Biochemist: A leucine lies among charged side chains on a helical face of our target, bacterial large ribosomal subunit protein uL18.

The target sequence: MDKNKKLQSKRLRRRRHVRNKLRGSADQPRLCIQRTLKHFACQVVDDQAGKTLLSASTRDKTVRDQVKAGGNCDAAALVGKLVAEKAAEAGVKTVKLDRGHNKYHGRVKAFADAAREAGLQF

The starting nanobody: QLQLVESGGGLVQAGGSMRLSCAASRNIRIYILGWHRQAPGKQRELVAKIFARYTDYADSVKGRFTISRDNTKNTVYLQMNSLKVEDTAVYYCAAFSLLYNRYYWGQGTQVTVSS

Folding the sequences together gives this model.
Amino acid sequence: MDKNKKLQSKRLRRRRHVRNKLRGSADQPRLCIQRTLKHFACQVVDDQAGKTLLSASTRDKTVRDQVKAGGNCDAAALVGKLVAEKAAEAGVKTVKLDRGHNKYHGRVKAFADAAREAGLQF
Amino acid sequence: QLQLVESGGGLVQAGGSMRLSCAASRNIRIYILGWHRQAPGKQRELVAKIFARYTDYADSVKGRFTISRDNTKNTVYLQMNSLKVEDTAVYYCAAFSLLYNRYYWGQGTQVTVSS
Repeated sequence: MDKNKKLQSKRLRRRRHVRNKLRGSADQPRLCIQRTLKHFACQVVDDQAGKTLLSASTRDKTVRDQVKAGGNCDAAALVGKLVAEKAAEAGVKTVKLDRGHNKYHGRVKAFADAAREAGLQF
Repeated sequence: QLQLVESGGGLVQAGGSMRLSCAASRNIRIYILGWHRQAPGKQRELVAKIFARYTDYADSVKGRFTISRDNTKNTVYLQMNSLKVEDTAVYYCAAFSLLYNRYYWGQGTQVTVSS
């Protein structure tokens, strides 16, 4: 295996390892997030079943009606509260947080803190 | 069902202070909590709201009013300082459920600010 294929193989093993730690199941699904300049969204995913169990977004009317804009920490916190309440109603108590490339501050922190305060464990 | 009961209203002189309380019949953690007011001849307006550690205020009350909550007592407060005659209104406690897209309202408490 030449240097380039060995390096690529090492990078793939690292990606698989991180991905495996974050794989969701029915008992502990993966909570993933997407943020854009104007919006914040999340999904609760059962990777073993290949389906999204729950979602919440600043595009949801109930969230949009409570904030002036979708791109701030207030809006992210409401999304966190909403998904945590949906999870509780669906019997999902514990998730694995998948931040992707998002750092744990600002909107992501606001989202996570609000979700935990509403009872979601991660 | 969730019930909200306001207290602490009354008559106060301009420049004075007053604290409103709102007792909830159940756990308030799951709601966006707020205070709204309705002055004579005007529409009900948002004064302040609180969710988790985030607060938002109407521009007319910023720096003078503070919303807070005590989750262990299921109570929401509005501390009103530097009161003005324009603050005279019926003040309503509100709780909003995002999940059910529904407001729950108290019956209101009168605040009258005299010059």

How do they meet?

Structural biologist: That leucine, target Leu78, touches binder Ile32, Phe51 and Leu98, from CDR1, CDR2 and CDR3 respectively. Numbering is sequential along each chain, not an antibody scheme. Every structure and outcome here is computed, without experimental confirmation.

Biochemist: Is the A52G candidate predicted to be the better binder?

Structural biologist: No, it is predicted comparable. Ala52 only grazes target Glu117, and glycine makes no lasting contact, so little seems at stake. The starting design remains the template, which changes only when a candidate improves on it.

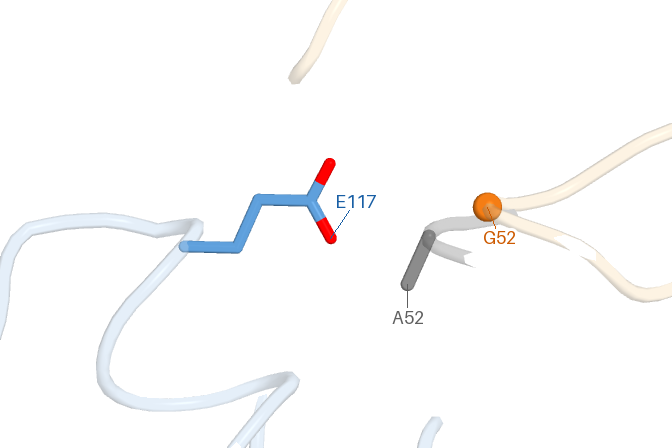
A52G near target Glu117, with the old side chain gray, the new orange and target residues blue. These views use one predicted model apiece and draw its polar contacts as dashes; the description keeps to bonds found in a majority of the models.

Biochemist: Does N101Y damage binding?

Structural biologist: It doesn't; predicted binding improves. Asn101 rests against target Thr62. Tyrosine keeps that contact and hydrogen-bonds to target Lys61 and Asp65, probably because its ring carries a polar group farther. Binder Leu98 also gains a backbone hydrogen bond to Thr62. N101Y joins the template.

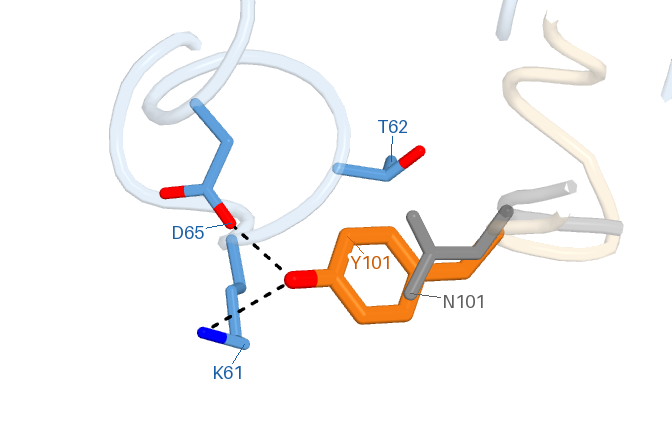
N101Y with target Lys61, Thr62 and Asp65.

Biochemist: Suppose Y54W is introduced. What happens to binding?

Structural biologist: It is predicted to weaken. In CDR2, Tyr54 lies against target Cys73, Asp74 and Ala77. The bulkier tryptophan touches Ala77 and Ala110, and losing Asp74 may be part of the cost.

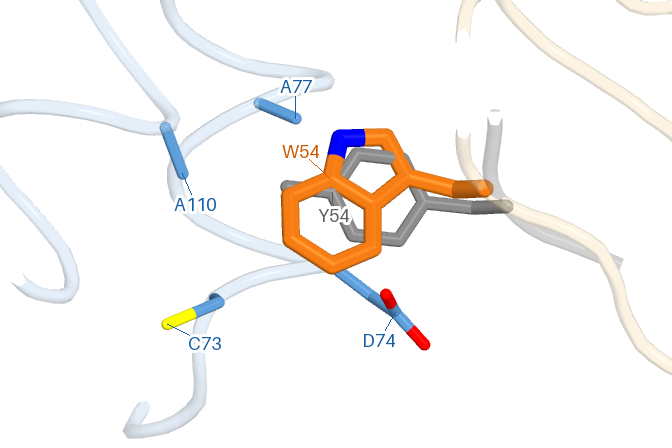
Y54W with target Cys73, Asp74, Ala77 and Ala110.

Biochemist: With K49N, should we expect improvement?

Structural biologist: No, expect a steep decline. Lys49 hydrogen-bonds to target Gln66, including its backbone, while the variant has no reliable placement. Asparagine may be too short to supply a link this particular template uses.

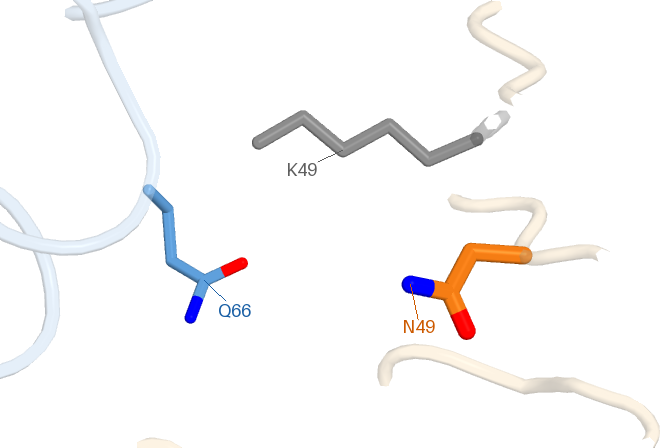
K49N beside target Gln66.

Biochemist: Is a candidate with R29H, F51I, R53G and Y54S predicted to bind better?

Structural biologist: Yes, predicted better, and all four enter the template. CDR2 gathers around target Asp74: Ile51 touches it and Leu78, while Ser54 and the Gly53 backbone hydrogen-bond to it. Smaller side chains may let the loop approach. His29 keeps a backbone bond to target Lys81, and binder Asn27 replaces Arg29 in bonding to the target's Glu117 backbone. Arg53's salt bridge to target Asp113 goes, as do Lys49's bonds to target Gln66. No single substitution can take the credit.

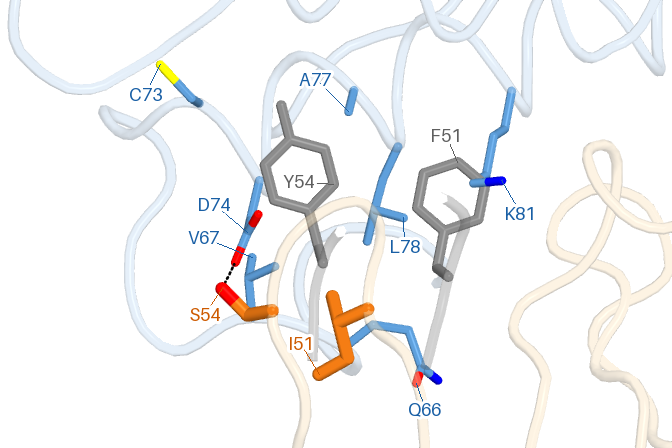
F51I and Y54S with target Asp74, Ala77, Leu78 and Lys81.

Biochemist: Do H29K, I30W, I51V and S54D together damage binding?

Structural biologist: They do; predicted binding suffers badly, and no dependable complex emerges. Aspartate could repel target Asp74, Ser54's partner, and tryptophan could crowd Ile30's place against target Glu85 and Ala118. Neither idea is tested alone.

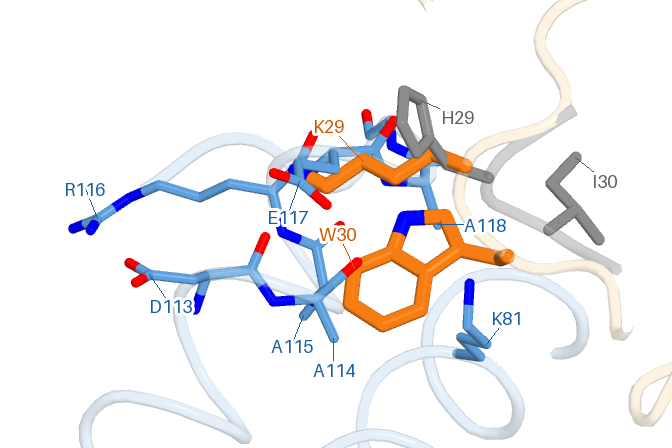
I30W and H29K laid onto the template's pose, near target Lys81, Glu117 and Ala118.

Biochemist: Suppose S54K goes in. What happens?

Structural biologist: Little change is predicted. Serine's hydrogen bond to target Asp74 becomes a salt bridge, so either seems an adequate partner for the carboxylate. The template keeps serine.

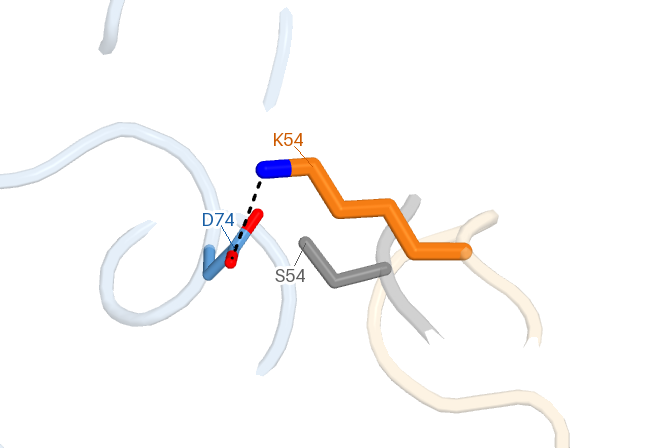
S54K beside target Asp74.

Biochemist: Should we expect improvement from H29R, I51F, Y100R and Y101N?

Structural biologist: No, expect a large decline. Arg29 and Phe51 keep their predecessors' contacts, and Arg100 replaces tyrosine's hydrogen bond to target Glu89 with a salt bridge. Asn101 loses the bonds to target Lys61 and Asp65. That reverses an earlier gain and probably contributes.

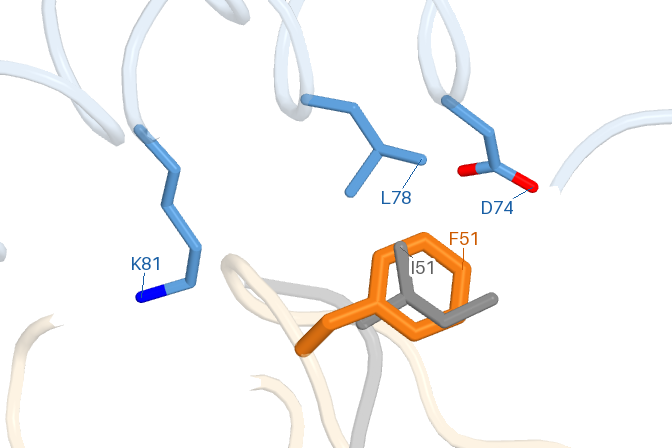
I51F near target Asp74, Leu78 and Lys81, with the old binder laid onto the new pose.

Biochemist: Is the candidate with H29Y, G53N, S97N and L98Y predicted to be better?

Structural biologist: No, predicted far worse, with no trustworthy pose. The substitutions reach all three loops, including Gly53 and Ser97, which hydrogen-bond to target Asp74 and Glu85 respectively. Their effects can't be separated here.

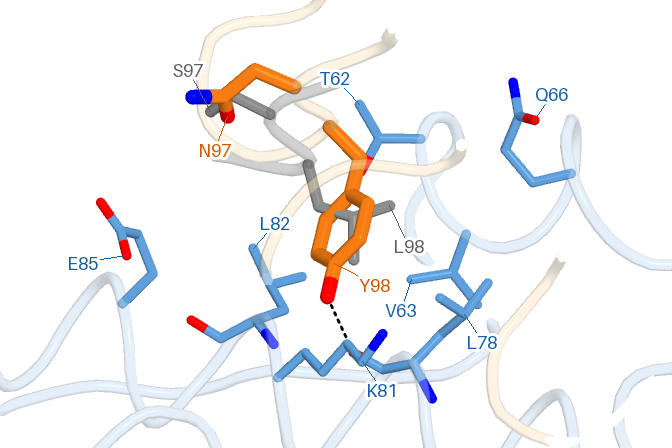
L98Y and S97N with target Thr62, Leu78, Leu82 and Glu85.

Biochemist: Does L98Y alone damage binding?

Structural biologist: It does; modelled binding suffers severely. Leu98 nestles among target Thr62, Leu78, Lys81 and Leu82, whereas the tyrosine variant finds no convincing fit. A long, hydroxyl-tipped ring probably suits this largely nonpolar patch poorly.

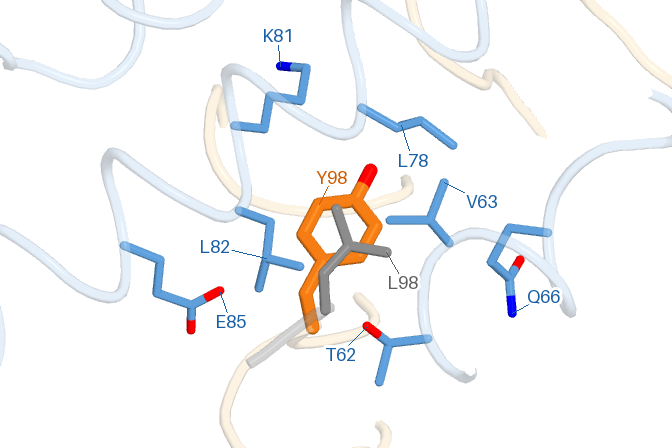
L98Y with target Thr62, Leu78, Lys81 and Leu82.

Biochemist: Suppose it is L98K instead?

Structural biologist: Binding is predicted to weaken greatly, again without a reliable placement. Lysine is flexible, but would presumably bury a charge where leucine meets the target's leucines.

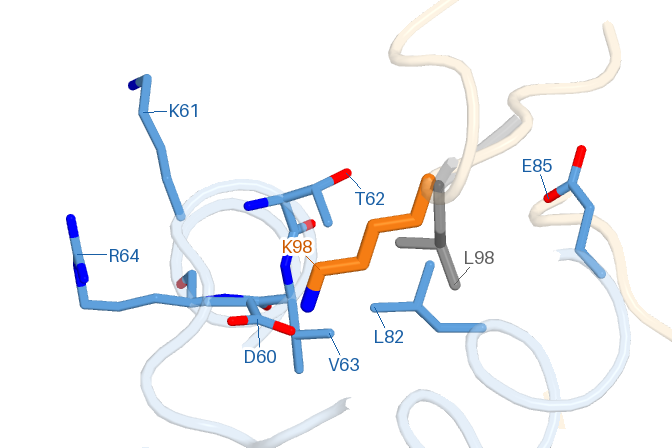
L98K laid onto the template's pose, near target Thr62, Leu82 and Glu85.

Biochemist: With H29R, I51D, A52G and S54R, should the binder improve?

Structural biologist: No, expect a sharp decline. Binder positions 51, 52 and 54 all let go of target Asp74, and Asp51 and Ile32 lose target Leu78. A new salt bridge from Asp51 to target Lys81 apparently cannot compensate.

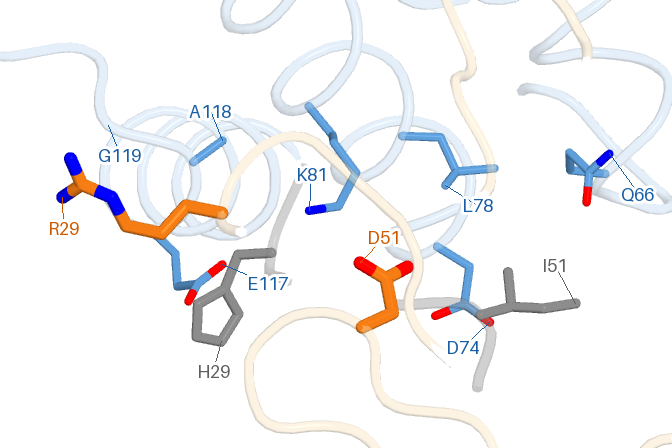
H29R and I51D with target Asp74, Leu78, Lys81 and Glu117.

Biochemist: Do H29R, I51V, F96H and Y100R make a better predicted binder?

Structural biologist: No, predicted worse. Each position keeps its partners, with Arg100 forming a salt bridge to target Glu89. Binder Asn27 and Leu99 lose hydrogen bonds to target Glu117 and Glu85 respectively, but the contacts don't single out a culprit.

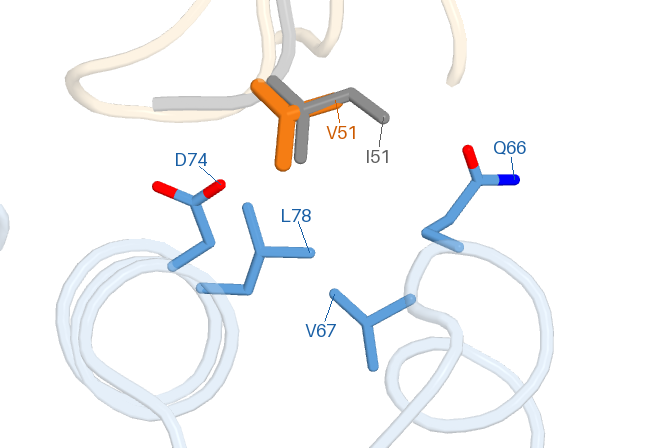
I51V with target Gln66, Val67, Asp74 and Leu78.

Biochemist: Does F96I damage binding?

Structural biologist: It does; predicted binding suffers. Phe96 lies against target Gln66, which isoleucine scarcely reaches. Binder Leu98 also loses target Lys81, and Tyr101 its bond to target Lys61, suggesting the ring helps position CDR3.

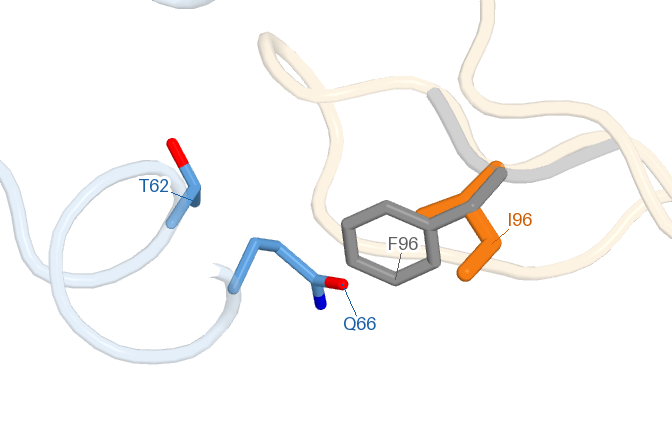
F96I with target Thr62 and Gln66.

Biochemist: Suppose I30F, I51M, L98V and Y100E come together. What happens?

Structural biologist: Predicted binding falls steeply, leaving no credible pose. Valine may underfill Leu98's place, and Glu100 could repel target Glu89, though neither effect is isolated.

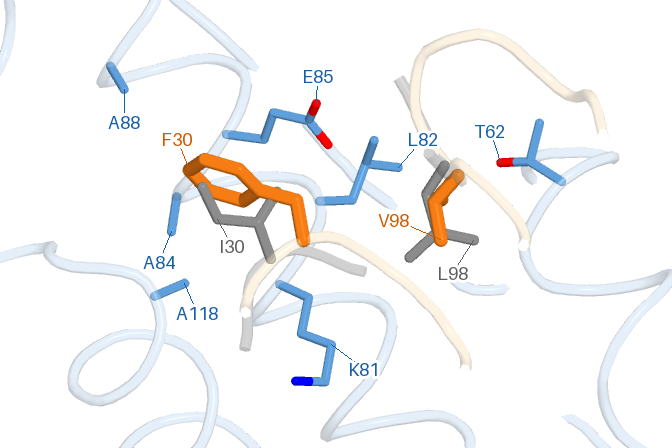
L98V and I30F with target Thr62, Leu82, Glu85 and Ala118.

Biochemist: Should we expect improvement from I30F, I51V, L98F and Y100L?

Structural biologist: No, expect a large decline. Both phenylalanines spread further across the target, Phe30 to its Ala84 and Ala88, Phe98 to its Val63 and Gln66. Yet Val51 loses target Asp74, and Leu100 loses target Glu89. Broader packing seems no substitute for a matched fit.

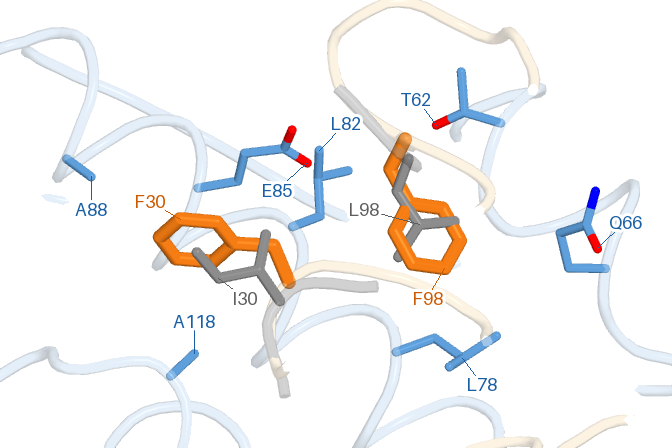
L98F and I30F with target Gln66, Leu78, Glu85 and Ala88.

Biochemist: Is the I30M, K49Q, L98Y and Y100H candidate predicted to be better?

Structural biologist: No, predicted much worse, with no placement firm enough to read contacts from. L98Y does that alone, and its companions don't rescue it.

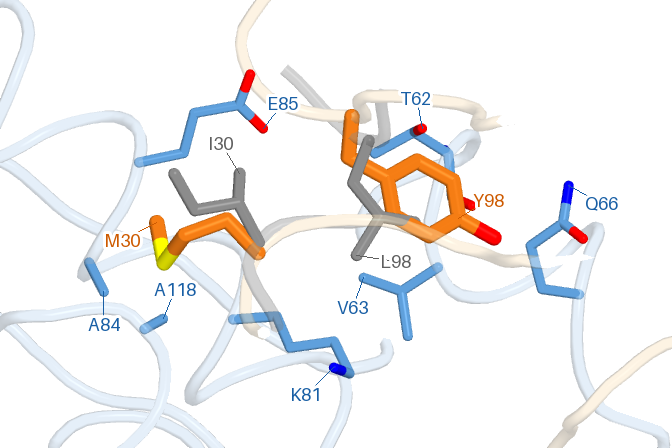
L98Y and I30M laid onto the template's pose, near target Thr62, Lys81 and Glu85.

Biochemist: Do H29R, I51D, G53R and Y100R damage binding?

Structural biologist: They do; computed binding suffers heavily. Arg53 and Arg100 form salt bridges to target Asp74 and Glu89 respectively, but Asp51 only brushes target Leu78, and binder Ser54 and Asn27 lose their hydrogen bonds. Charge pairing apparently doesn't repay those losses.

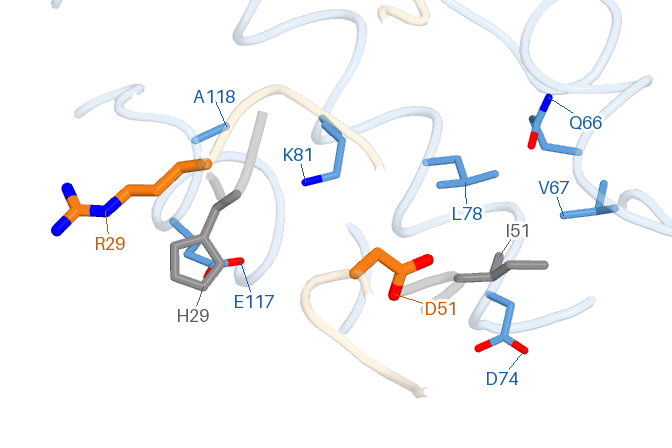
H29R and I51D with target Asp74, Leu78, Lys81 and Glu117.

Biochemist: Which design is best overall?

Structural biologist: The template carrying R29H, F51I, R53G, Y54S and N101Y, predicted to bind far better than the start, with a confidently modelled interface.

Its sequence: QLQLVESGGGLVQAGGSMRLSCAASRNIHIYILGWHRQAPGKQRELVAKIIAGSTDYADSVKGRFTISRDNTKNTVYLQMNSLKVEDTAVYYCAAFSLLYYRYYWGQGTQVTVSS

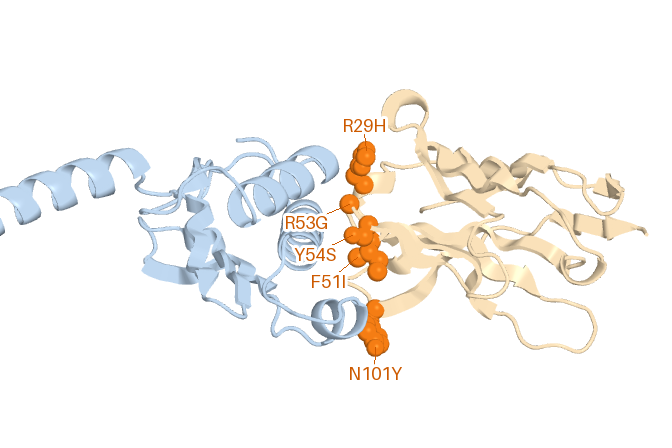
The final complex, with the target pale blue, the binder pale orange and side chains that differ from the start as orange spheres.

Biochemist: What does this target want from a binder?

Structural biologist: In CDR3, the predictions favor Leu98 against the target's Leu78 and Leu82, Phe96's ring against its Gln66, and Tyr101 reaching its Lys61 and Asp65. Single substitutions support each. They also favor a partner for target Asp74 at binder position 54, either serine or lysine.

Evidence is weaker for nonpolar Ile30 and Ile51, small Gly53, His29, and Tyr100 facing target Glu89, since those change only in groups.

The predictions disfavor tyrosine or lysine at binder position 98, isoleucine at 96 and, in the earlier template, tryptophan at 54 or asparagine at 49. Combinations putting acidic residues at 51, 54 or 100 also fare badly, and extra salt bridges alone promise no gain.